# Side-chain replacements in a nanobody against a Gemmobacter HPt domain protein

The target was an HPt domain-containing protein from Gemmobacter, and the binder was a 118-residue nanobody.

Target sequence: MFGWFRIEGFLMDLLDTSVIDDVRDALGDDAYLGFVRRMLSEMRGLGPVLTGLQGDPEALAQAAHRAAGSAVSVGASGLHGRLKAIEDSARAGGDCSALVGGLDAEIDATEAAIGALLA

Starting design: QVQLVESGGGLVQAGGSLRLSCAASGSISSILVIGWYRQAPGKERELVAAILMASGSTYYADSVKGRFTISRDNAKNTVYLQMNSLKPEDTAVYYCAAVVFGSRNLYWGQGTQVTVSS

Backbone model:
């Protein structure tokens, strides 16, 4: 029982479909997918970069901030929220290693969710 | 609640260049995407280039890749379309349009004419 609701809720936690629908309607699927591929490509290199910046909280926060902007622009709301949490934790002097460590799994889930939405 | 004003159109000979401007005003922090579209007489409006406002990522239609460049100046709230190596088939009315968060409709400018003569 809970599996079905968790799968649908998990997809809604990953994506802002209102943003996705608005951008797809305006630009067409080819342009939207082009932006998604670029966002995912940038994100897949990000985990090691953020790990390497853990001694420089301001640089870490700025990198997370820029990446959060890319995610929100294509409706990747789950990635946006994680990256925003990394930014906020870095500026507060907190340990964001668990958030950074979960980044690749969320990138993979986001790619799969967008693929399923567009299929 | 967003207004877009295009400028920079005109008459140019083939091989020439023009730079179009799209000045945005109003609730500009809510703009997700600005796109340039064009419509030639008797043809459907087509997307030419687009830029994501948060990341600066760009998209180009195949017919303009390598010749057109979309860019932005955030201090002036303006998006540009630099058009190089212009061809007669680029002749059209050019429109900028904005995708705004929470809105189901595009916001369109009034258009600017580009005419490329041989």
């Amino acid at each position: 029982m809970f599996g079905w609701f968790r799968i649908e809720g998990f997809l809604m936690d990953l994506l802002d479909t209102s943003v996705i629908d608005d951008v797809r309607d305006a630009l067409g699927d080819d342009a939207y997918l082009g932006f998604v591929r670029r966002m995912l490509s940038e994100m897949r290199g990000l985990g090691p970069v953020l790990t390497g910046l853990q001694g420089d909280p301001e640089a870490l926060a700025q990198a997370a901030h820029r990446a959060a902007g890319s995610a929100v622009s294509v409706g990747a709301s789950g990635l946006h929220g994680r990256l925003k949490a990394i930014e906020d934790s870095a500026r507060a002097g907190g340990d964001c290693s668990a958030l950074v460590g979960g980044l690749d799994a969320e990138i993979d889930a986001t790619e799969a969710a967008i693929g399923a939405l567009l299929a | 609640q967003v207004q877009l004003v295009e400028s920079g159109g005109g008459l140019v000979q083939a091989g020439g260049s023009l730079r179009l401007s799209c000045a945005a005003s109003g609730s500009i922090s809510s703009i997700l995407v600005i796109g340039w579209y064009r419509q030639a007489p008797g043809k459907e409006r087509e997307l030419v280039a687009a830029i994501l406002m948060a990341s600066g990522s760009t998209y180009y239609a195949d017919s303009v890749k390598g010749r057109f460049t979309i860019s932005r100046d955030n201090a002036k709230n303006t998006v540009y379309l630099q058009m190089n190596s212009l061809k007669p088939e680029d002749t059209a009315v050019y429109y900028c349009a904005a995708v705004v968060f929470g809105s189901r409709n595009l916001y369109w400018g009034q258009g600017t004419q580009v005419t490329v003569s041989s």

The site was helical, combining nonpolar target residues (V19, V23, A26, L27, F35), small ones (G69, S70, S73) and charged ones (D22, D25, R38). Numbering runs sequentially along each chain, not by an antibody scheme. All structures and binding outcomes here were computed, and none was measured. Each mutant was made from, and compared with, the best design so far, called the working design.

## L52F and S103P

Introducing L52F and S103P into the binder sharply decreased its predicted affinity. In CDR2, L52 had rested against target F35 and S73, while S103 in CDR3 only grazed target D22. The mutant could not be placed reliably on the target. Either a bulky ring or a loop-constraining proline may have been responsible, and both were discarded.

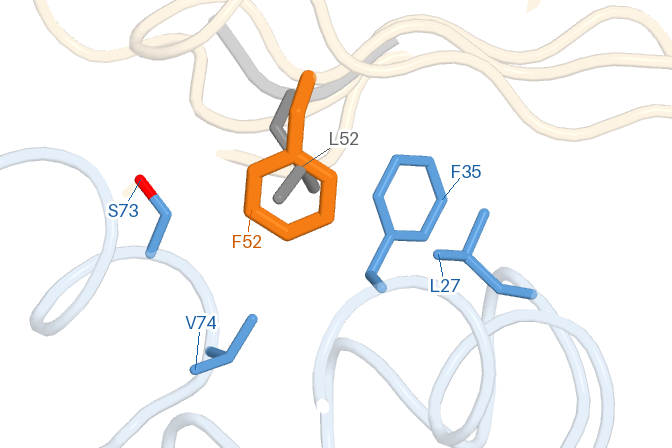
L52F near target L27, F35, S73 and V74, with the old side chain gray, the new one orange and target residues blue. Here and below, any dashes link polar atoms that lie close in one sampled model; a bond that most other predictions lack is treated as absent in the text.

## T58A and F101L

With T58A and F101L, the binder was predicted to bind more tightly. CDR2 position 58 kept its hydrogen bond to target R38, which used the backbone and so needed no threonine. In CDR3, F101 had lain against target V19, which the smaller leucine hardly reached. These contacts did not explain the gain. Both replacements entered the working design.

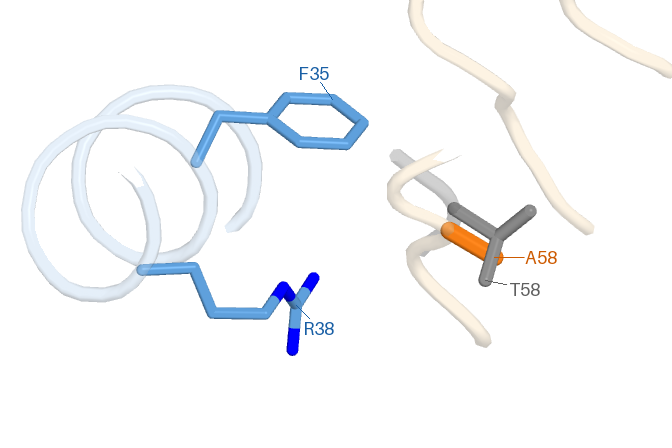
T58A beside target F35 and R38.

## V99I

Versus the working design, V99I bound worse in the model. The longer CDR3 side chain exchanged contact with target D22 for the nonpolar V23, A26 and L27, while binder A58 lost its hydrogen bond to R38. The seemingly better chemical match brought no benefit in this background, and valine stayed.

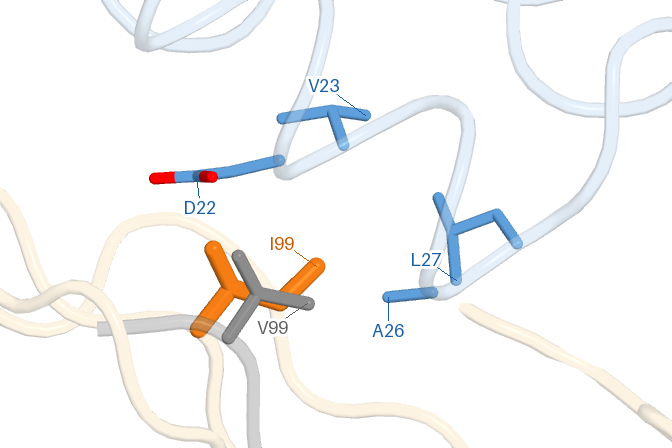
V99I with target D22, V23, A26 and L27.

## L32R and L52G

Introducing L32R and L52G greatly lowered predicted affinity. L32 in CDR1 had lightly brushed target V19 and S73, and L52 had covered F35 and S73. No dependable binding mode emerged for the mutant. Glycine removed a nonpolar side chain and arginine added a charge, but their effects could not be separated. Neither was kept.

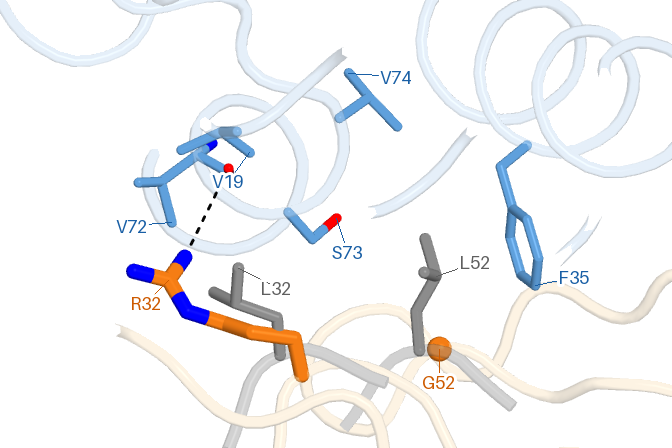
L32R and L52G near target V19, F35, V72, S73 and V74.

## Y59I and L101M

With Y59I and L101M, the binder was expected to bind far less tightly. Y59 in CDR2 had lain against target A31 and F35, whereas L101 scarcely met V19. The mutant's position on the target was uncertain. Losing the broad tyrosine ring was a plausible cause, though it was not tested alone, and the pair was dropped.

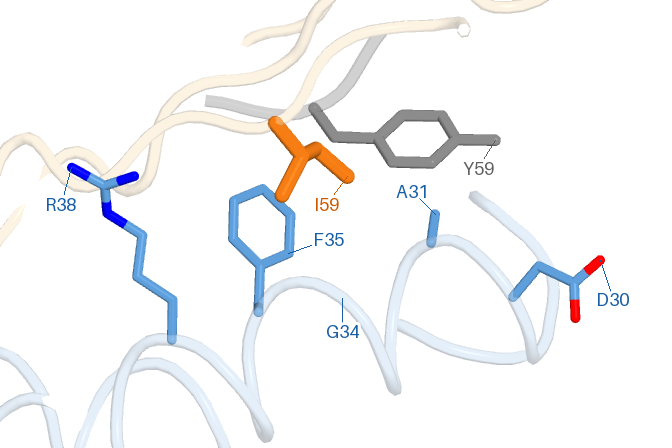
Y59I near target D30, A31, F35 and R38.

## S57P

Versus the working design, S57P was predicted to bind much worse. This CDR2 serine had contacted target F35 and hydrogen-bonded to R38, and the mutant yielded no trustworthy complex. Proline lacks both the hydroxyl and the backbone amide hydrogen, and may also have distorted the loop. Serine was retained.

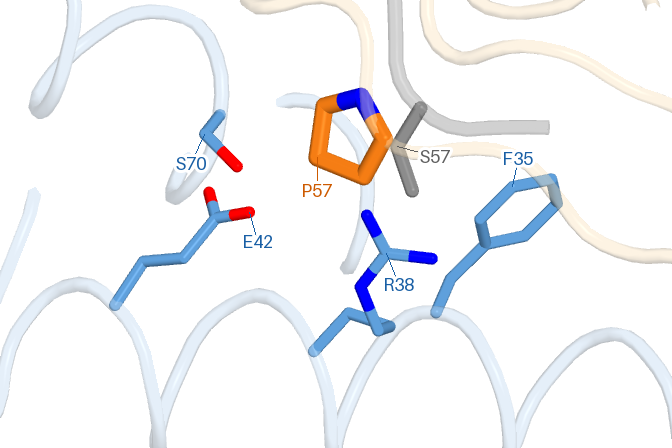
S57P near target F35, R38, E42 and S70.

## S30R and V33I

Introducing S30R and V33I into CDR1 greatly increased predicted affinity. Position 30 made no lasting target contact as either residue. I33, like valine, sat against target V23 and L27, and its extra carbon may have filled that nonpolar surface better, although the pairing left this unproven. The gain came despite the loss of the bond between binder A58 and target R38. Both were carried forward.

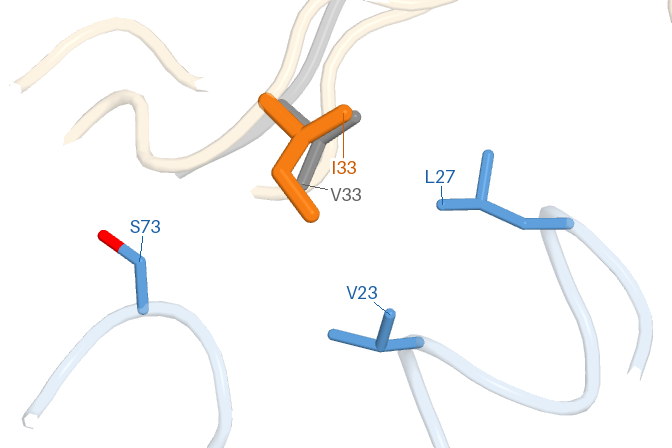
V33I with target V23, L27 and S73.

## L52S and A54Q

With L52S and A54Q in CDR2, modelled binding was weaker. S52 still touched target F35 and now hydrogen-bonded to S73. Q54 reached V72 in addition to alanine's partner G69, and binder S55 gained contact with S70. The additions may not have offset the loss of leucine's nonpolar bulk, or glutamine may have fitted poorly. The pair was set aside.

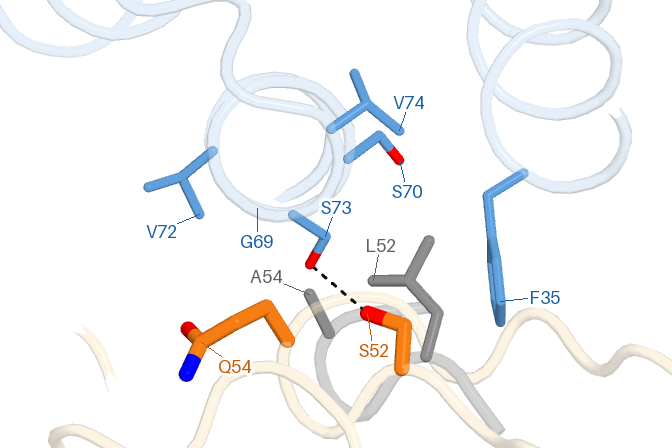
L52S and A54Q near target F35, G69, S70, V72 and S73.

## L52M

Versus the working design, L52M was computed to bind better. Methionine preserved leucine's contacts with target F35 and S73 and extended to S70, while binder I33 gained contact with F35. A flexible, unbranched nonpolar chain probably followed this surface more closely. M52 joined the working design.

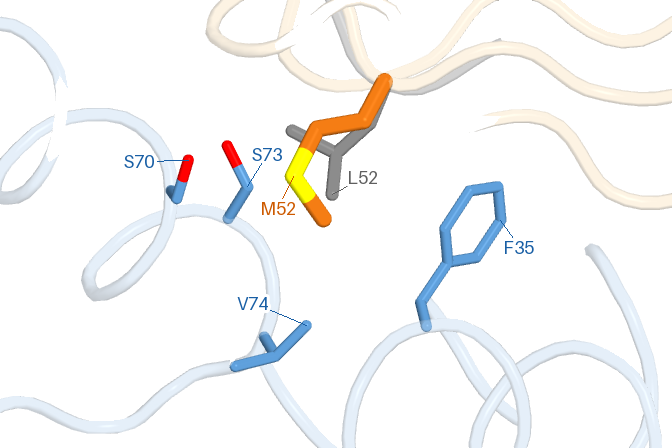
L52M with target F35, S70, S73 and V74.

## L32A and I51P

Introducing L32A and I51P caused a large drop in predicted affinity. L32 had rested on target S73, and I51 in CDR2 had only skimmed F35. The mutant had no reliable bound arrangement. Proline may have disrupted the backbone next to M52, although the shortening at position 32 could also have contributed. Both were rejected.

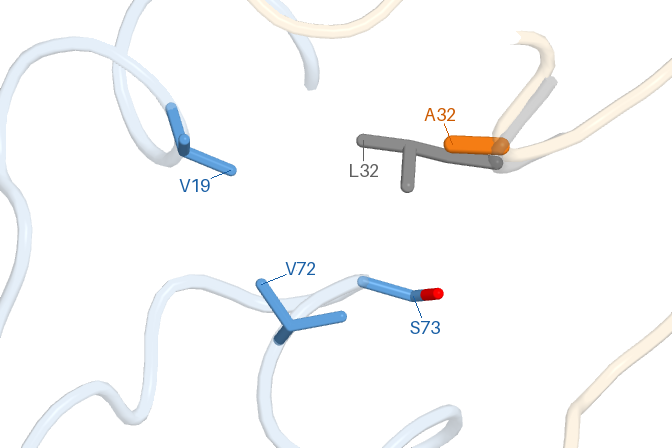
L32A, laid onto the earlier design's pose, near target V19, V72 and S73.

## V99I and L106P

With V99I and L106P in CDR3, the binder was predicted to bind more tightly. V99 had made only marginal contact with target V23 and A26, whereas isoleucine settled against both and L27. Position 106 largely withdrew from A26, and binder R104 gained salt bridges to D22 and D25.

V99I alone had reached the same nonpolar residues yet fared worse, so the proline or the intervening replacements probably made the difference. Both new residues were adopted.

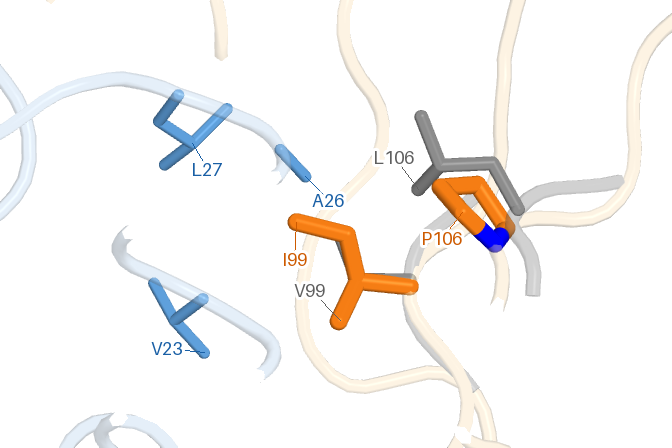
V99I and L106P beside target V23, A26 and L27.

## L32F

Versus the working design, L32F bound worse in the prediction. The ring added target V19 and V72 to leucine's contact with S73, but neighboring binder I33 lost contact with V23. The extra bulk may have shifted CDR1 unfavorably despite touching more of the target. Leucine stayed.

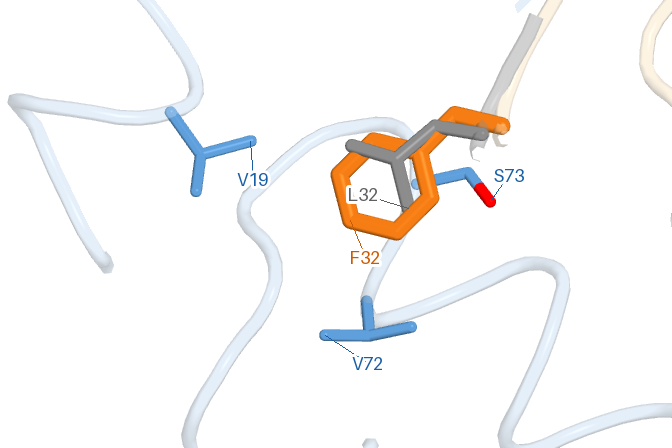
L32F with target V19, V72 and S73.

## I99P

Introducing I99P strongly decreased predicted affinity. Of isoleucine's target partners V23, A26 and L27, proline retained only A26, and binder R104 lost its salt bridges to D22 and D25. The short ring probably left nonpolar surface uncovered and altered the path of CDR3. Isoleucine was kept.

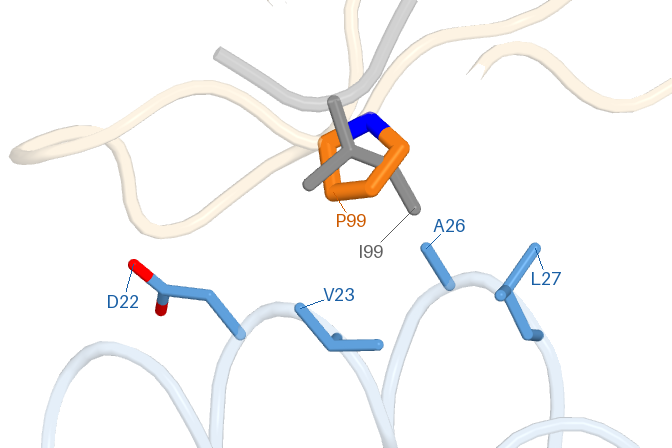
I99P with target D22, V23, A26 and L27.

## R104K

With R104K, the binder was expected to bind about as tightly as before. Arginine had formed salt bridges with target D22 and D25, whereas lysine only grazed D22, and binder I33 lost contact with V23. This suggested that the specific bridges added little, or that keeping a positive charge nearby sufficed. Arginine remained.

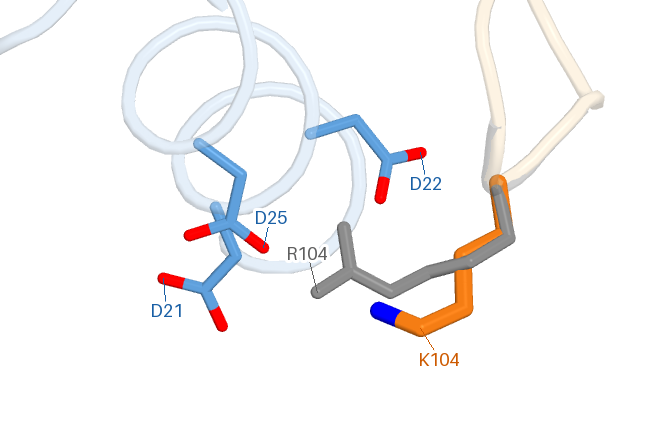
R104K near target D21, D22 and D25.

## A50L

Versus the working design, A50L was modelled to bind far worse. The CDR2 alanine had sat directly against target F35, and the mutant could not be docked with any certainty. There was probably no room for more than a small side chain beside that ring, so alanine was retained.

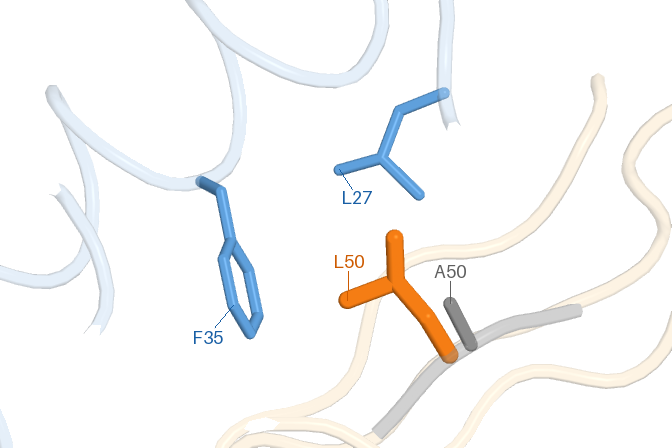
A50L beside target L27 and F35.

## L32T

Introducing L32T left predicted affinity essentially unchanged. Threonine maintained leucine's contact with target S73, while binder L101 gained V19 and I33 lost V23. Position 32 thus seemed to tolerate a smaller, polar residue. Because the I33 contact also vanished here without penalty, its loss alone was unlikely to explain the L32F result. Leucine was kept.

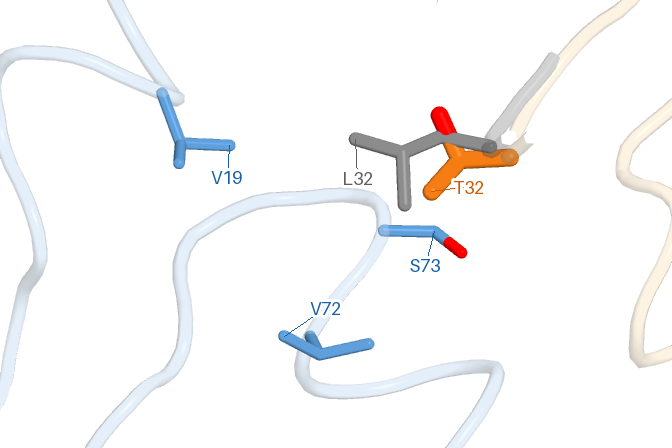
L32T with target V19, V72 and S73.

## The final design and what the target favored

The best design overall carried S30R, V33I, L52M, T58A, V99I, F101L and L106P. It was predicted to bind far better than the starting design, with a confidently modelled interface.

Final design: QVQLVESGGGLVQAGGSLRLSCAASGSISRILIIGWYRQAPGKERELVAAIMMASGSAYYADSVKGRFTISRDNAKNTVYLQMNSLKPEDTAVYYCAAIVLGSRNPYWGQGTQVTVSS

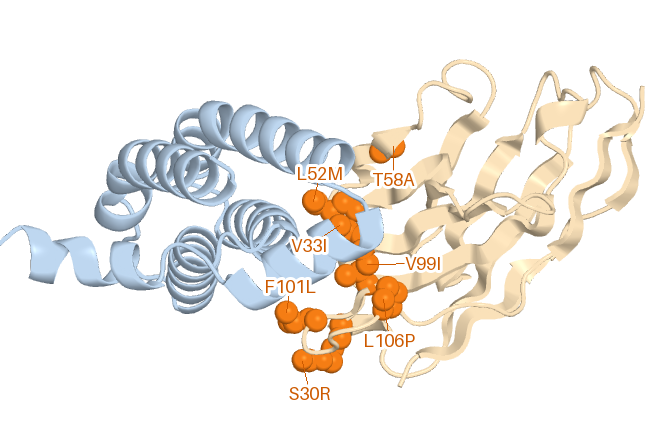
The whole final complex, with the target pale blue, the binder pale orange and side chains that differ from the start as orange spheres.

The predictions favored close nonpolar coverage of target V23, A26, L27 and F35. Binder I33 and I99 supplied branched aliphatic chains there, although isoleucine at 99 was favored only alongside P106 in the later background. Around F35, the preferred arrangement was a small residue at 50, a flexible methionine at 52 reaching S70 and S73, serine at 57 and tyrosine at 59, the last never replaced alone.

The framework contributed through L47 against target L27 and a hydrogen bond from Y37 to the A26 backbone, neither of which was varied. Toward the edges, leucine or threonine served at 32, and arginine or lysine at 104 near the target's aspartates.

The predictions argued against added bulk at 32 or 50 and against proline at 57 or 99. Proline at 51 or 103, and glycine, serine or phenylalanine at 52, were also disfavored, but only as parts of pairs. Additional contacts did not by themselves ensure better predicted binding.